User: An exposed phenylalanine on a helix marks the site on this PAS fold-4 domain-containing protein from Bradyrhizobium. How does a nanobody meet it? Here are the sequences, both numbered sequentially rather than by an antibody scheme.

Target: MTSRFQREFETAVTPLLLVDPRPGLHIVESNHAYAAATMIDPSKVAGEKMFDVFPDNPDDPLADGVANLFASLRTVAQTGQPHAMAIQRYDVRSPNGGFVERYWQPLNSPVLNEAGDLAFILHRVVDVTALHVHRVSES

Starting nanobody: DVQLVESGGGVVQPGGSLRLSCVASGYSFSDLVMGWYRQAPGKEREKVAHILDDDLLDYADSAKGRFTISRDESKNTVYLQMNSLRPEDTAAYYCRALLLSTLTQYWGQGTLVTVSS

Advisor: The structures and binding effects here all come from computation, not experiment. The phenylalanine is the target's F70, and the binder's V33, L52 and L56 gather around it. CDR3 lies along the same helical stretch, from target D64 past A67 and A71 to R74, while the binder's framework meets the loop carrying target D56 and P61.

User: What does L98R do in the binder's CDR3?

Advisor: It is predicted to impair binding. L98 rests against target A67 and A71, whereas the arginine mutant cannot be placed reliably, so its contacts are unknown. The small, nonpolar alanines probably suit a leucine and offer nothing to a long, charged side chain. The starting design remains the current lead.

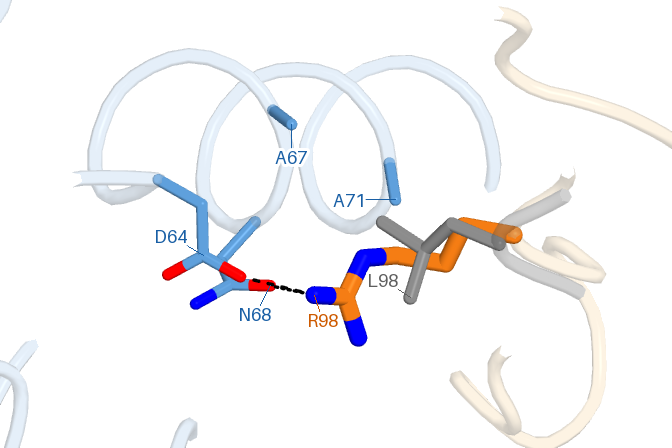
L98R beside target D64, A67, N68 and A71, with the old side chain gray, the new one orange and the target's residues blue. Dashes in these pictures mark polar contacts in a single prediction; a bond that most other predictions lack is treated as absent in the text.

User: And L56F, in CDR2?

Advisor: This mutant scores below the starting design and is set aside. L56 leans on target F70, but with phenylalanine there the predicted binding arrangement is uncertain. A broad, rigid ring may fit poorly here, though there are no dependable contacts to confirm that.

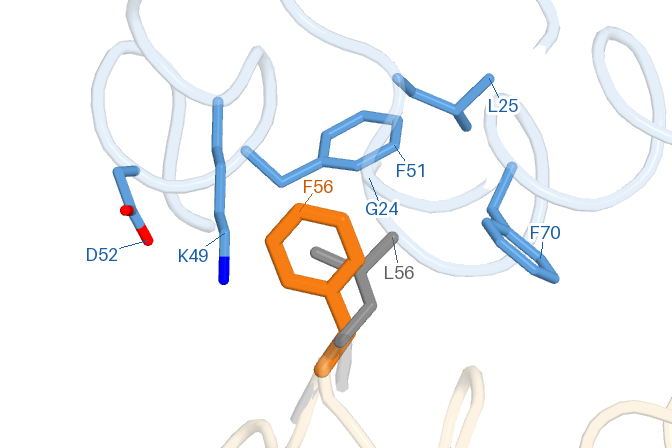
L56F with target G24, F51 and F70 among the surrounding residues.

User: What about Q105K, toward the end of CDR3?

Advisor: That brings a large predicted gain. Q105 only grazes target D64, whereas K105 forms a salt bridge with it. The binder's R96 already pairs with D64, so this acidic spot seems to welcome more positive charge. The mutant becomes the current lead, despite losing the salt bridge between binder D53 and target R74.

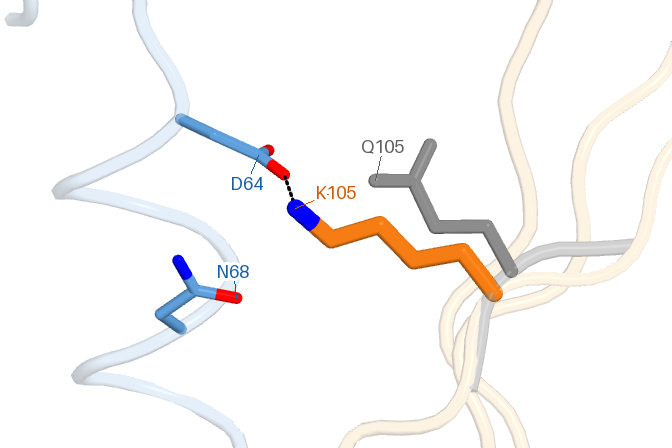
Q105K near target D64 and N68.

User: How does L100D fare, also in CDR3?

Advisor: The modelled interface improves, and D100 is carried forward. L100 lies against target A71 and R74, with a backbone hydrogen bond to T75. Aspartate keeps the A71 contact and that bond while forming a salt bridge with R74, and binder L32 gains a backbone hydrogen bond to R74. The benefit could come from the charge or from having a smaller, polar side chain beside the arginine.

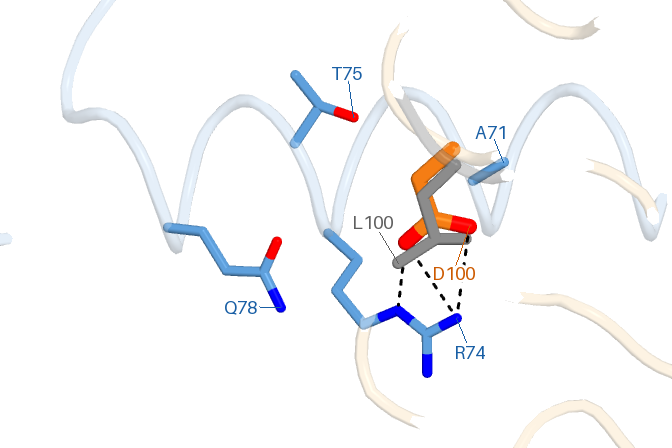
L100D among target A71, R74, T75 and Q78.

User: What happens with F29G/R96Y/D100G together?

Advisor: The combination ranks lower than the current lead and is dropped. In CDR1, G29 loses F29's faint contact with target R74. Y96 merely brushes D64, where arginine makes a salt bridge. G100 keeps the backbone bond to T75 but gives up the A71 contact and the R74 salt bridge. Backbone bonds from binder S30 to target Q78 and binder L32 to target R74 also go. This mutant alone cannot show which substitution is responsible.

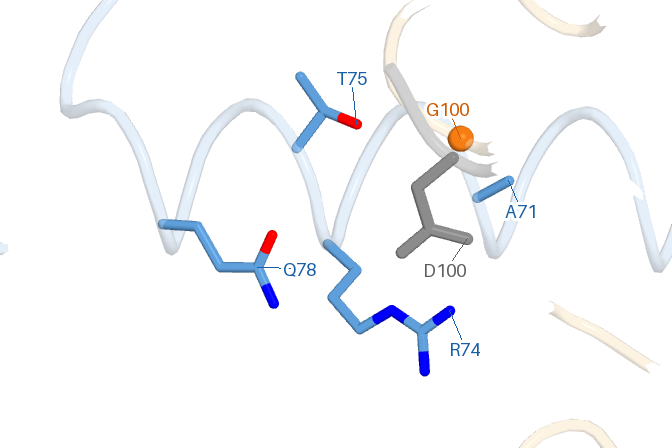
D100G, one of the three substitutions, with target A71, R74, T75 and Q78.

User: What does S30G do in CDR1?

Advisor: Predicted binding is essentially unchanged, and S30 stays. Serine and glycine both make backbone hydrogen bonds to target R74 and Q78, which probably explains why the hydroxyl is not missed.

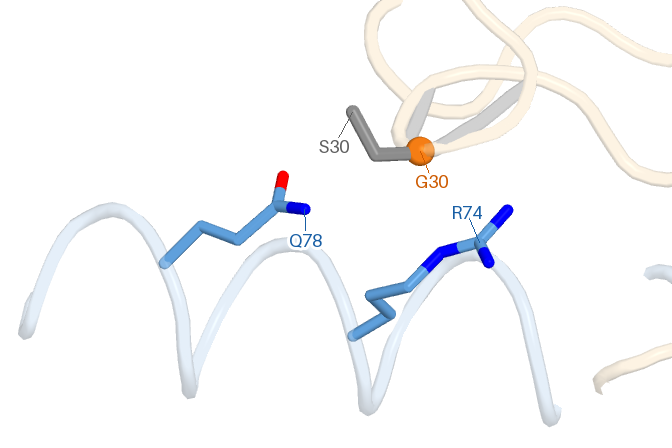
S30G next to target R74 and Q78.

User: And L56A?

Advisor: It scores level with the current lead and is not adopted. Alanine loses leucine's contact with target F70, while binder S101 gains a backbone hydrogen bond to target H83. Either the leucine contributes little or the new bond compensates. Position 56 appears to tolerate a small side chain better than an aromatic ring.

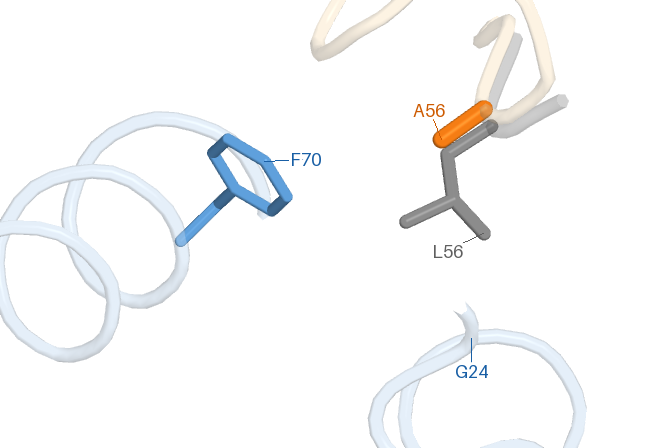
L56A near target G24 and F70.

User: What about R96A in CDR3?

Advisor: The modelled interface deteriorates, so R96 is kept. Arginine forms a salt bridge with target D64, and alanine makes no lasting contact with the target. K105 apparently cannot stand in for it. Losing this bridge may also account for some of the triple mutant's decline.

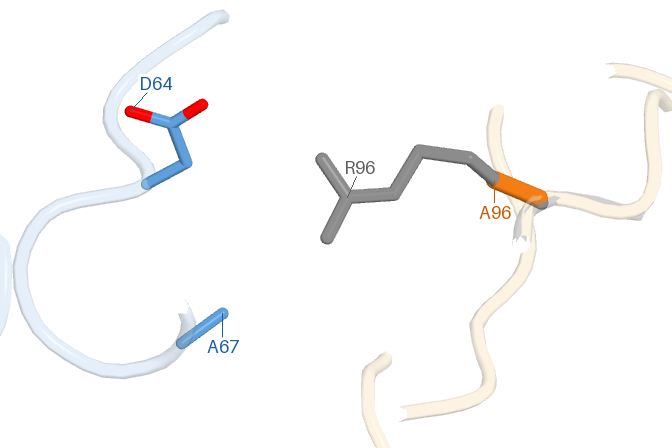
R96A facing target D64 and A67.

User: How does D100G do on its own?

Advisor: It ranks about even, and the current lead keeps D100. Glycine loses the contact with target A71 and the salt bridge with R74, but retains the backbone bond to T75 and adds one to H83. Binder S101 also bonds to H83 through the backbone, and binder L103 reaches target M85. So the salt bridge looks dispensable, perhaps because the loop settles differently without it. The triple mutant's predicted loss therefore points more toward R96Y, F29G or the combination.

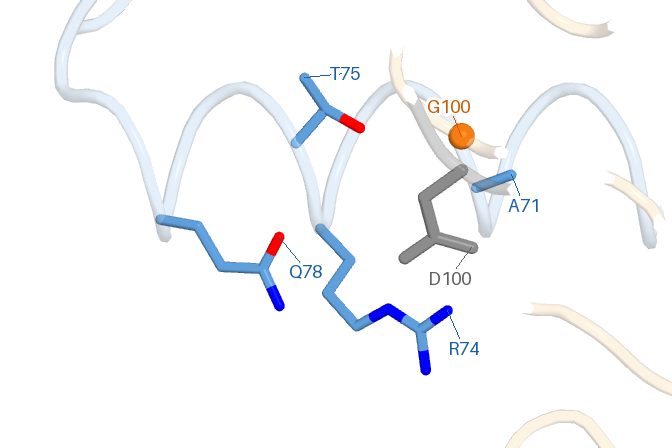
D100G alone, with target A71, R74, T75 and Q78.

User: What does L103I change in CDR3?

Advisor: There is no clear predicted gain or loss, and L103 stays. Leucine sits against target H83, while isoleucine also touches N68 and A71, and binder K105 picks up a hydrogen bond to N68. Either aliphatic shape seems to serve, and the added contacts bring no evident benefit.

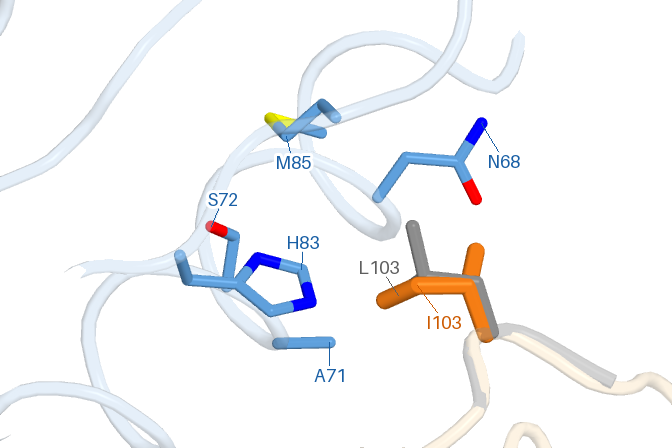
L103I with target N68, A71, H83 and M85.

User: What about D53S/L56M/D100N?

Advisor: Together they are predicted to improve binding, and this mutant becomes the current lead. In CDR2, S53 gives up D53's marginal contact with target F70. M56 keeps leucine's contact with F70 and extends to G24 and F51, plausibly because its unbranched chain is flexible. N100 trades the R74 salt bridge for simple contact, still touching A71 and bonding to T75 through the backbone.

Elsewhere, binder S101 gains backbone bonds to target T75 and H83, and binder L103 meets target A71, while the bond from binder L32 to target R74 disappears. The credit belongs to the set, since no substitution is isolated.

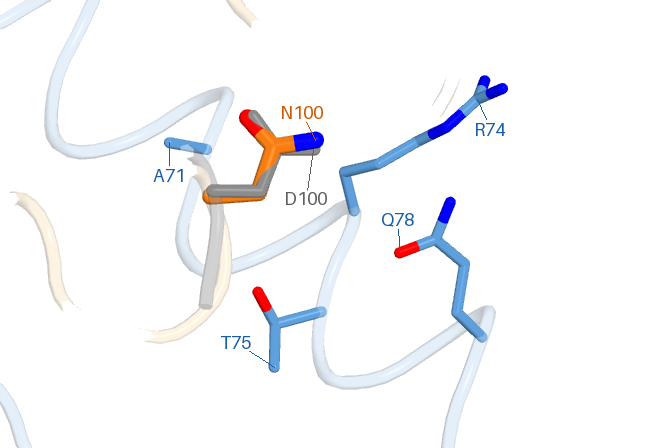
D100N, one of the three substitutions, with target A71, R74, T75 and Q78.

User: What if N100L restores the original leucine?

Advisor: That gives a predicted loss, and N100 stays. Both residues touch target A71 and R74 and make the backbone bond to T75, so the difference shows up around them. Binder V33 loses contact with target A71, and binder S101 loses its backbone bonds to T75 and H83. A bulkier, nonpolar side chain may unsettle the neighbouring loop, consistent with aspartate also ranking higher than leucine.

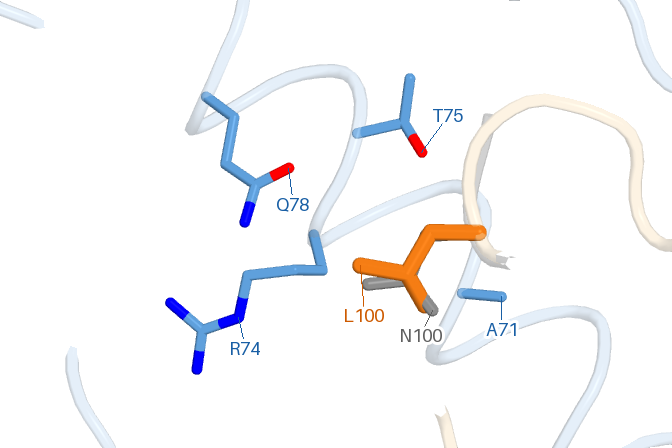
N100L among target A71, R74, T75 and Q78.

User: And S101E, next door?

Advisor: The modelled interface holds steady, and the substitution is not taken up. Glutamate keeps serine's backbone bonds to target T75 and H83 and also rests against T75. Binder L32 regains its bond to target R74, while binder L103 loses touch with A71. As at position 30, the backbone seems to matter more than the side chain.

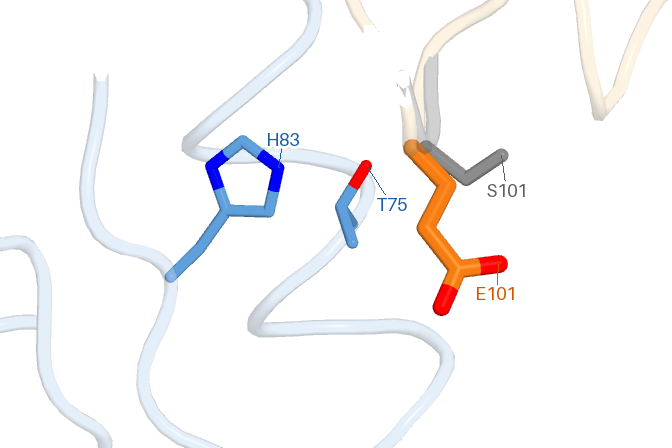
S101E beside target T75 and H83.

User: How does N100F compare?

Advisor: It scores below the current lead, which keeps its asparagine. Phenylalanine preserves the contacts with target A71, R74 and T75 and reaches F70 as well. However, binder V33 parts from A71, binder H50 parts from A67, and binder S101 loses its backbone bond to T75. As with leucine, hydrophobic bulk here appears to come at the expense of other contacts.

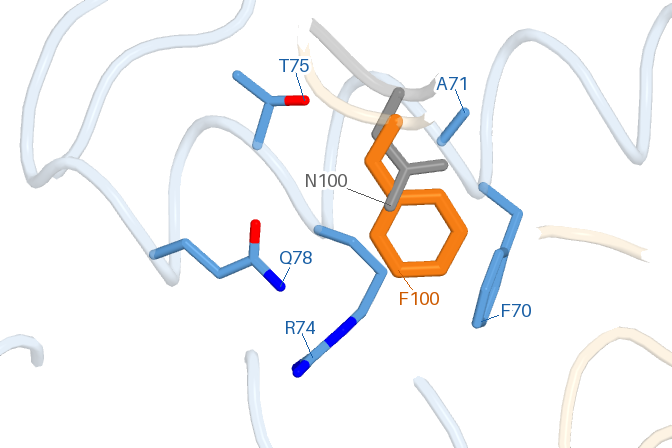
N100F with target F70, A71, R74, T75 and Q78.

User: What does D58I do in CDR2?

Advisor: It makes no real difference to predicted binding, so D58 remains. Binder D58 sits close to target D56, a pairing of like charges that isoleucine removes without forming a stable contact of its own. Binder K47 gains a hydrogen bond to the backbone of target A63, but binder H50 loses contact with A67. The repulsion may be mild, or these changes may cancel.

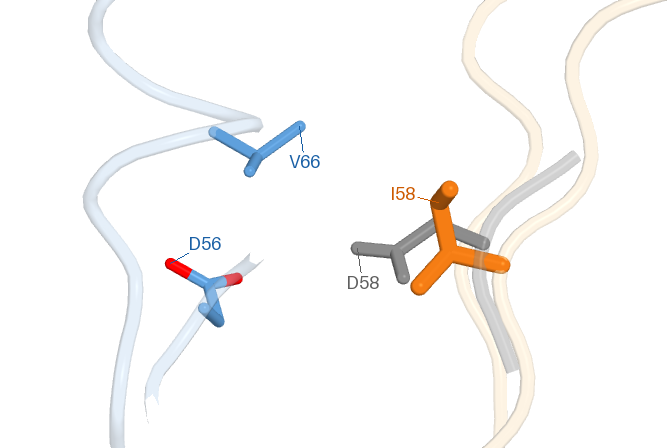
D58I near target D56 and V66.

User: And H50R, also in CDR2?

Advisor: The mutant ranks alongside the current lead and does not replace it. H50 rests against target A67. Arginine keeps that contact and adds salt bridges with target D56 and D64, plus a hydrogen bond to the backbone of A63. Meanwhile, binder K47 loses its salt bridge with D56, and binder V33 loses contact with A71. The arginine may largely be taking over partners that are already served.

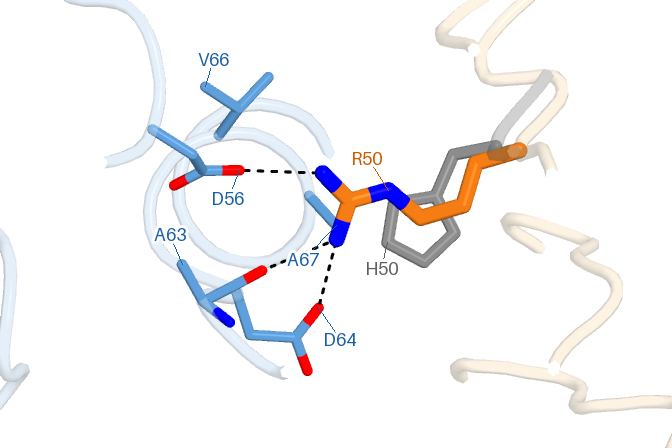
H50R with target D56, A63, D64 and A67.

User: Which design comes out best overall?

Advisor: The one carrying D53S/L56M/L100N/Q105K relative to the start. It scores far above the starting design, and its interface is predicted with confidence.

Final nanobody: DVQLVESGGGVVQPGGSLRLSCVASGYSFSDLVMGWYRQAPGKEREKVAHILSDDMLDYADSAKGRFTISRDESKNTVYLQMNSLRPEDTAAYYCRALLNSTLTKYWGQGTLVTVSS

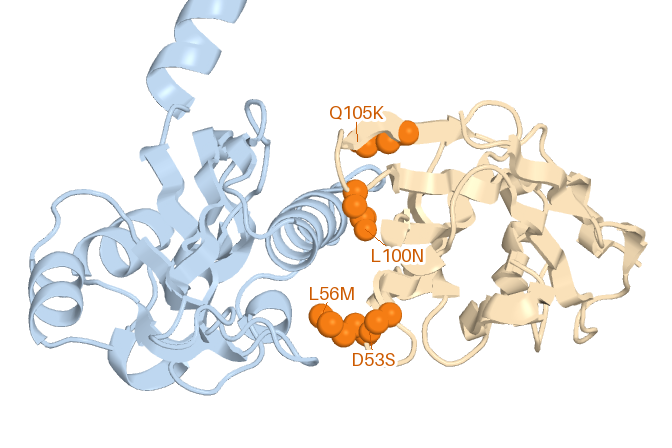
The whole final complex, with the target pale blue, the binder pale orange and the side chains that differ from the start as orange spheres.

User: What does this target want from a binder?

Advisor: Most clearly, the predictions favor positive charge facing target D64, supplied by binder R96 and K105. They also favor nonpolar cover along the helix, with binder L98 over target A67 and A71, V33 and L52 against F70, and leucine or isoleucine at 103 near H83. Binder M56 reaches target F51 and F70, though its individual benefit is unresolved. The framework adds a salt bridge from binder K47 to target D56, but that residue's importance is untested.

Beside target R74 and T75, binder position 100 does best with a small or polar residue such as asparagine, aspartate or glycine, and it need not be charged. Binder positions 30 and 101 hydrogen-bond through the backbone and tolerate the substitutions tried.

The predictions argue against removing the charge at binder position 96, or placing arginine at 98, phenylalanine at 56, or leucine or phenylalanine at 100. They give little reason to add contacts that displace existing ones.